# Redesigning a minibinder against a Psychroflexus AraC-type protein

The target is an AraC-type DNA-binding protein from Psychroflexus.

Target sequence: MSEKIYIKNMVCPRCISAVESILKQLHVNYKKIRLGEVDLDAKLNLSQLNKLSEKLKNQGFQLIQDHKTSLVERIKALVIDRIHYSSKLEDSSWATYLNKHLHLDYKYLSSLFSSQENMTLEHYIISQKTERVKELLVYDELSLKEIADQLDYSSSAYLSSQFKQQTGQSPTAYKQSQNKDRKSLDEI

Starting binder: QGIPAAASYLFMALLRVYMRRAAHYRRKDGKLSPEDQERILRSLYRQFAPFYPDLSFEDFKRNMLAAS

Predicted complex (target, then binder):
């Protein structure tokens, strides 16, 4: 039986090598290792889990044995990846996108997110879109219509309304407040 | 606090955003100015901090730069 385990603090290629070394020391076979995640060939018994947890901790890592906590962190990362990367994305709903990567129903993921966090998954998605709009406004390379199209807003008017609701400012006012700060830095 | 800096799926997603933004701001002079670096890091920290309130900005910055 295969099992996925999740490891905190595993954020760089050297971390992958360190975790591989620990797994080899413990004679734990694995199919695949990625940043923060290991696909094991078989479920670990309690003794193996305790030894693995101790060796990981000694190297500054932490075995996450709470799948719900790890799953919520994966949801956040997937939302950021979809919104903040400029790579081409399919025209799919959030439910389809999250199901493709996590193999769980959106209703379950949304409920889990709300139970672990002080906000709904839907609010988190809106907040991340708002942060991306802020970034694109400051870059000043796209029109508001182009930003709305890129982030799948129905219109620039809708984007403006939601942005103002989230930030208290229109996109134009936000952009001007940020350009004033940048001009001051550039004049030094 | 080592947890948010090193293992988080959220931290890794923000690291990728950092690298893209840093590349964007380098195009004028070939280097990322300390002021632009600070601005980018503070923006990302605001997104990270609500979920990991015990992590200071300076610790977040240190971990992000070490990982980049």

Every structure and binding effect here is computed, and none has been measured.

## Design 1: H24L

Binder H24, on helix 1, rests against target Y139. With leucine there, predicted binding holds steady, so the starting sequence remains the baseline.

L24 reaches target E135 and V138 as well as Y139, and the binder repositions. Binder R21 gains a salt bridge to target E131, but the binder's Y25 loses target Y139 and its D36 loses a salt bridge to target R182. The gains and losses probably cancel.

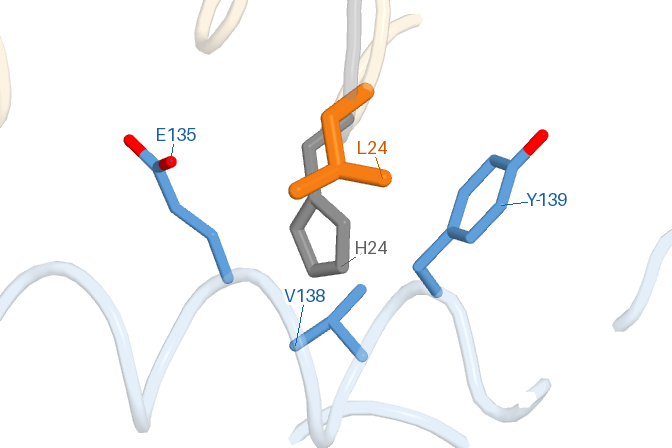
H24L beside target E135, V138 and Y139, with the old side chain in gray, the new one in orange and target residues in blue. The close-ups each come from a single predicted structure, whose polar contacts are dashed; the discussion ignores those that don't recur across predictions.

## Design 2: Y9I

Binder Y9, early in helix 1, lies against target Y6, E73 and R74. The Y9I variant shows a loss in predicted affinity, and tyrosine stays.

The model can no longer place the binder reliably. A flat ring can cover the long side chains of glutamate and arginine, and the shorter, branched isoleucine likely cannot.

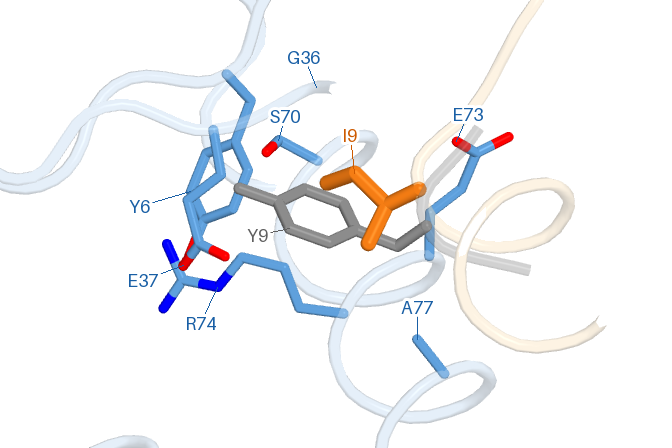
Y9I among target Y6, E37, S70, E73, R74 and A77.

## Design 3: I3G

Binder I3, in the N-terminal loop, only grazes target N9. The computed call on glycine here is worse, so the swap is dropped.

No dependable bound arrangement emerges. Such a faint contact hardly explains that, though glycine may loosen the stretch leading into helix 1.

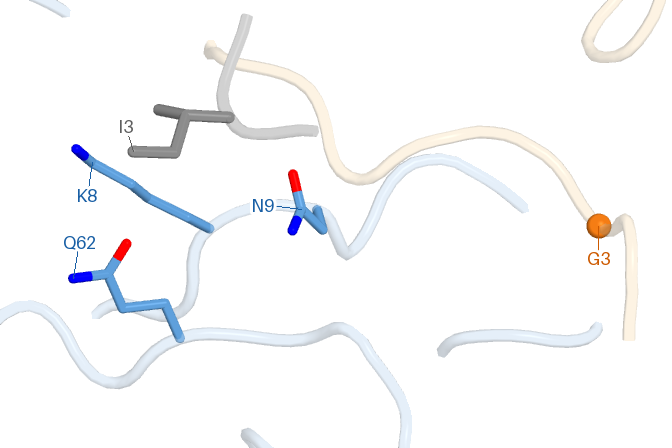
I3G on the earlier design's pose, near target K8, N9 and Q62.

## Design 4: A7I

Binder A7 sits just before helix 1 and has no lasting contact with the target. With isoleucine in its place, modelled binding drops, and the baseline keeps alanine.

Again the binder's placement becomes uncertain. There is no lost contact to blame, but a bulky, branched side chain might crowd this end of the interface.

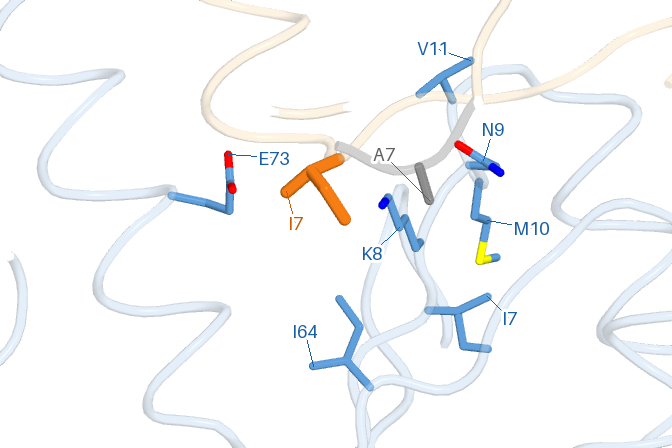
A7I near target I7, K8, N9, M10, V11, I64 and E73.

## Design 5: R27L and F51L

Binder R27, on helix 1, makes no consistent target contact, while F51, on helix 2, nestles against target K76, E117, M119 and Y124. Swapping both to leucine gives essentially no change in predicted affinity, and neither is kept.

L27 also stays clear of the target. The binder settles differently, with L51 against target E73 instead of the ring's old partners. That suggests some flexibility at position 51, though the paired swaps could mask each other.

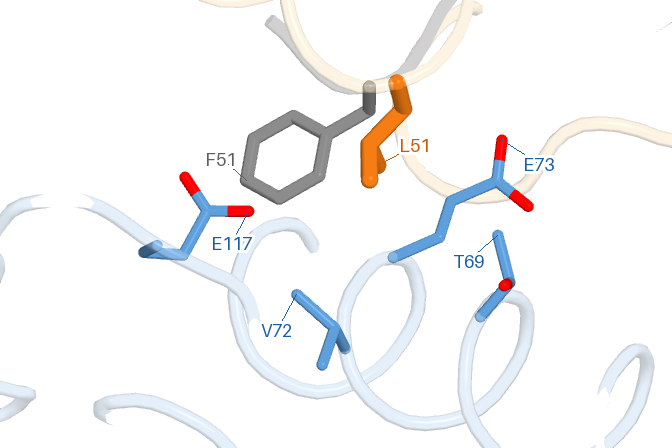
F51L with target T69, V72, E73 and E117.

## Design 6: R27D

This swap reverses the charge at binder R27, which has no regular partner on the target. The model's call is no real difference, and arginine stays.

D27 finds no partner either, so the charge here probably matters little to the interface.

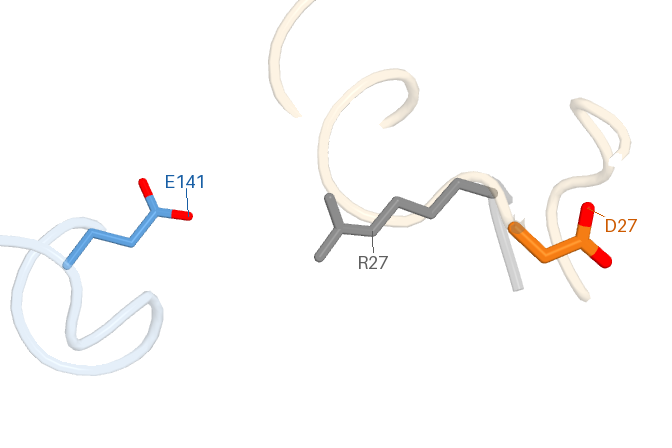
R27D near target E141.

## Design 7: R16L

Binder R16, midway along helix 1, forms a salt bridge with target D81 and leans on target Y85. Put leucine there and predicted binding falls, so the baseline is unchanged.

The model finds no convincing way to dock this variant. Leucine is greasy but cannot pair with aspartate, which points to the salt bridge as the important loss.

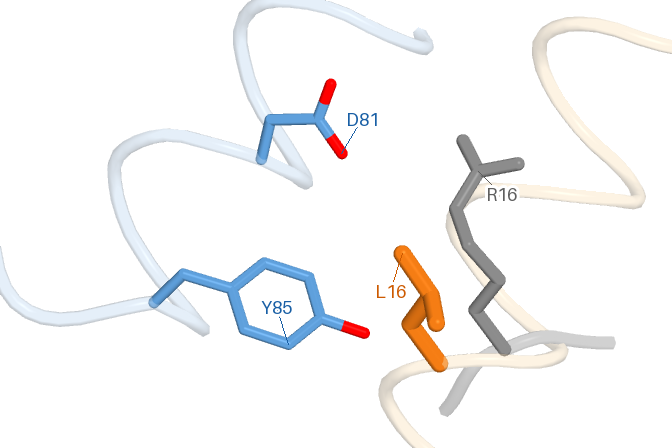
R16L beside target D81 and Y85.

## Design 8: D29N

Binder D29, at the far end of helix 1, has no persistent target contact. The D29N variant shows a gain in computed affinity and becomes the baseline.

N29 stays off the target too. The binder moves, and its Y25 loses touch with target Y139, so the contacts don't explain the gain. Removing a negative charge near a helix's C-terminus can stabilize the helix, which is one possible reason.

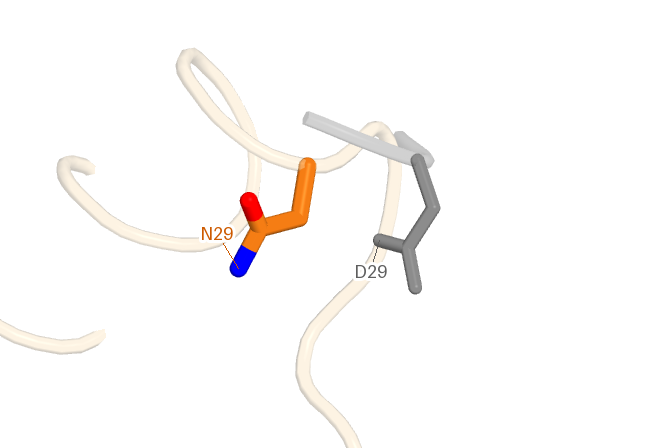
D29N, with no target residue close enough to draw.

## Design 9: Y52F

In the current baseline, binder Y52, in the loop after helix 2, touches target K8 and hydrogen bonds to target E73. The predicted call on phenylalanine is worse, and tyrosine is retained.

The complex no longer has a trustworthy geometry. Since the swap removes only the hydroxyl, the bond to E73 probably helps hold this end in place.

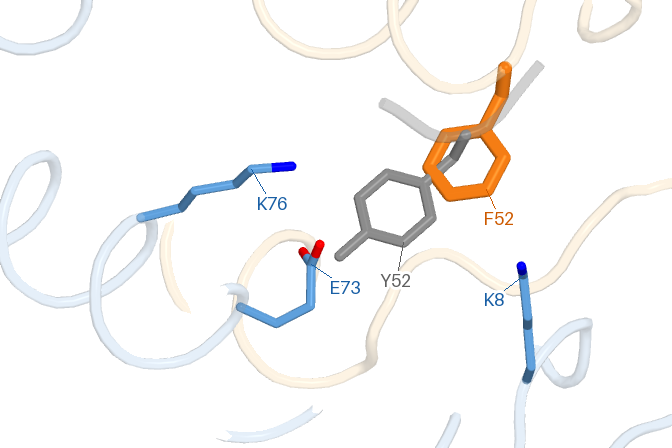
Y52F beside target K8, E73 and K76.

## Design 10: A6R

Binder A6, in the N-terminal loop, does not reliably reach the target. With arginine there, binding holds about level in the model, and the swap is left out.

R6 makes a salt bridge with target E37 but also approaches target R34. Repulsion from that neighbor may offset the new attraction.

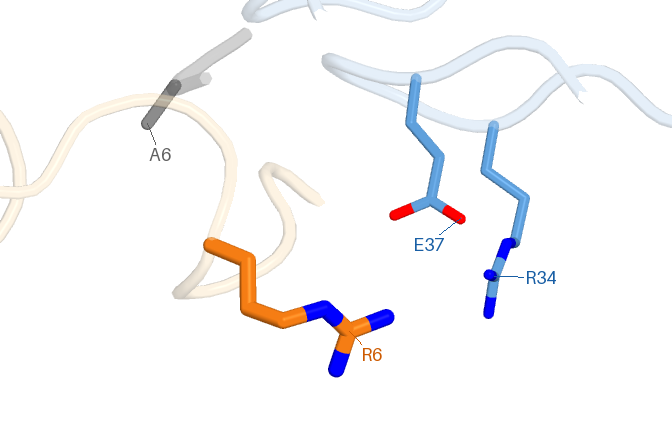
A6R with target R34 and E37.

## Design 11: L10F

Binder L10, on helix 1, contacts target K76 in the current baseline. The L10F variant shows a large gain in predicted affinity, so it joins D29N in the new baseline.

F10 spans both K76 and I80 of the target. As the binder adjusts, its Y9 picks up target E73 and its F51 picks up target M119. The ring likely fills the space between isoleucine and the lysine's hydrocarbon stem better than leucine does, helping nearby aromatics seat too.

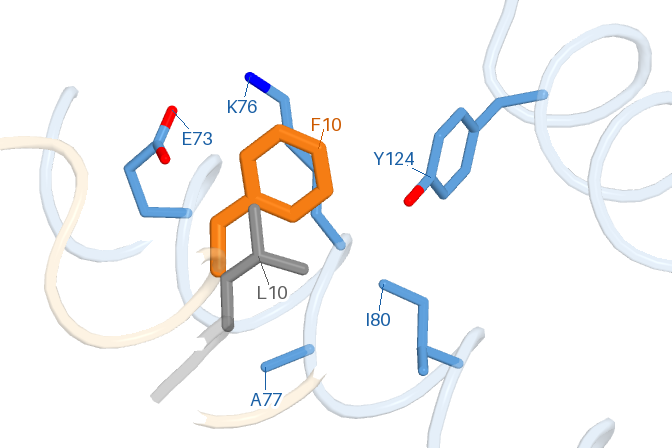
L10F among target E73, K76, A77, I80 and Y124.

## Design 12: S43E

Binder S43, on helix 2, hydrogen bonds to target E131. For glutamate here, the computed call is about the same, and serine stays.

E43 gives up that bond and only brushes target Y174, while binder R46 forms a salt bridge with E131. One polar interaction seems to substitute for the other.

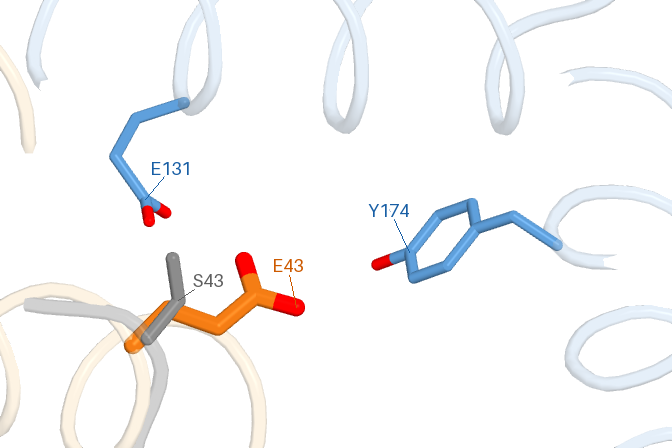
S43E with target E131 and Y174.

## Design 13: R16W

In this baseline, binder R16 has its salt bridge to target D81, and its backbone hydrogen bonds to target Y85. With tryptophan, predicted binding drops sharply, and the swap is discarded.

W16 lies against Y85, but both polar links disappear. The binder is displaced, and its R20 also loses a salt bridge to target E135. New helix 2 contacts, including binder R46 with target E131 and binder F51 with target F113, apparently cannot compensate. The ring's bulk may add to the cost of losing the charge.

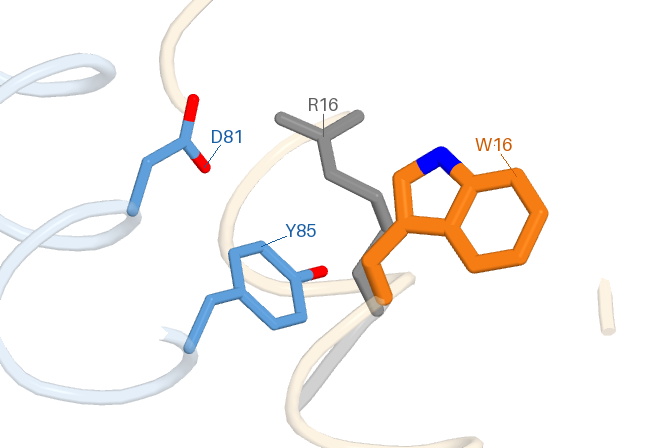
R16W beside target D81 and Y85.

## Design 14: E35I and P50V

Both sites are on helix 2, where binder E35 touches target L185 and P50 has no stable target contact. The double variant shows a gain in modelled affinity, and both swaps enter the baseline.

I35 keeps the L185 contact, V50 just skims target M119, and binder R39 gains a hydrogen bond to the backbone of target Q178. Isoleucine is a more natural partner for leucine than glutamate is, and replacing proline may regularize the helix. Neither swap is tested alone, so the credit can't be divided.

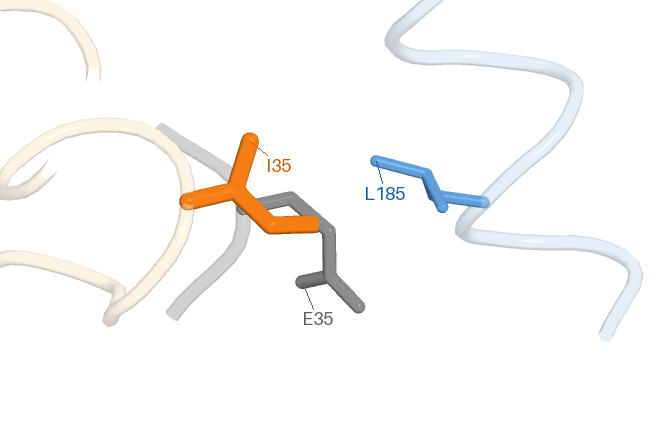
E35I beside target L185.

## Design 15: R16V

Binder R16 still pairs with target D81, and meets target Y85 through both packing and a backbone hydrogen bond. The predicted call on valine is worse, so arginine remains.

V16 keeps only the packing against Y85. Leucine, tryptophan and valine differ widely in size, yet all are predicted to weaken binding, which makes the missing charge pair with D81 the likeliest common cause.

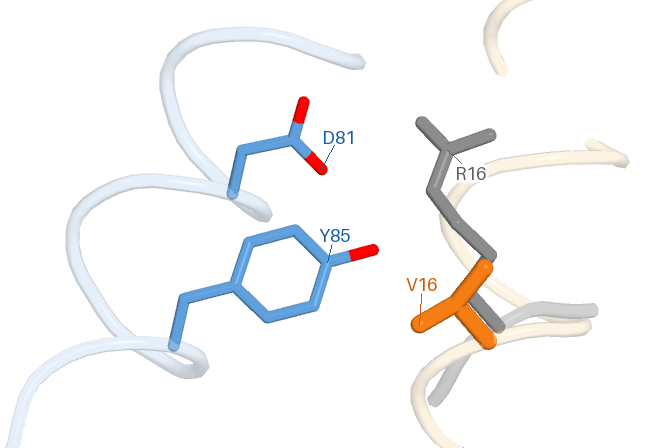
R16V beside target D81 and Y85.

## The best design

The best design carries L10F, D29N, E35I and P50V. Its predicted binding is far better than the starting binder's, and its interface is modelled with confidence.

Final sequence: QGIPAAASYFFMALLRVYMRRAAHYRRKNGKLSPIDQERILRSLYRQFAVFYPDLSFEDFKRNMLAAS

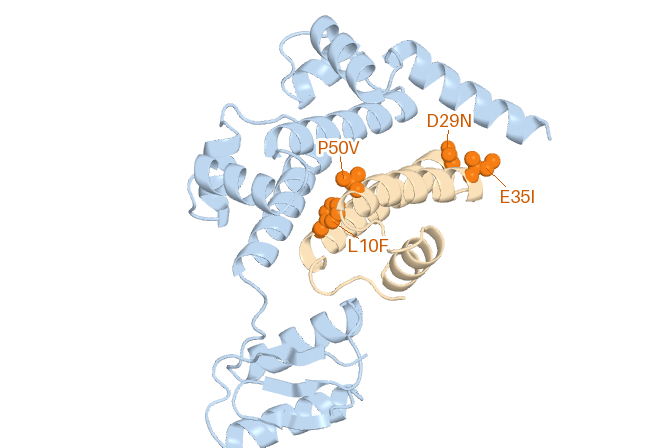
The whole final complex, with the target in pale blue, the binder in pale orange and the changed side chains as orange spheres.

## What this target wants from a binder

The predictions favor aromatics and small hydrophobics early in helix 1. Binder Y9 covers target E73 and R74, F10 covers K76 and I80, and A13 and L14 complete the patch around I80. Nearby, the model prefers binder Y52, whose hydroxyl bonds to target E73. Binder F51 lies against target K76, E117, M119 and Y124, though leucine is tolerated there alongside R27L.

Further along, the predictions favor arginine at binder position 16, facing target D81. The final model also pairs binder R20, K28 and D36 with target E135, E141 and R182, respectively, and binder Q47 hydrogen bonds to target Q128, but none of these is tested by a swap. Binder I35 against target L185 is favored together with V50, as is N29 away from the interface.

Binder positions 6, 24, 27 and 43 tolerate the swaps tried, without predicted benefit. The predictions argue against a hydrophobic residue at 16, isoleucine at 7 or 9, glycine at 3, and removing the hydroxyl at 52.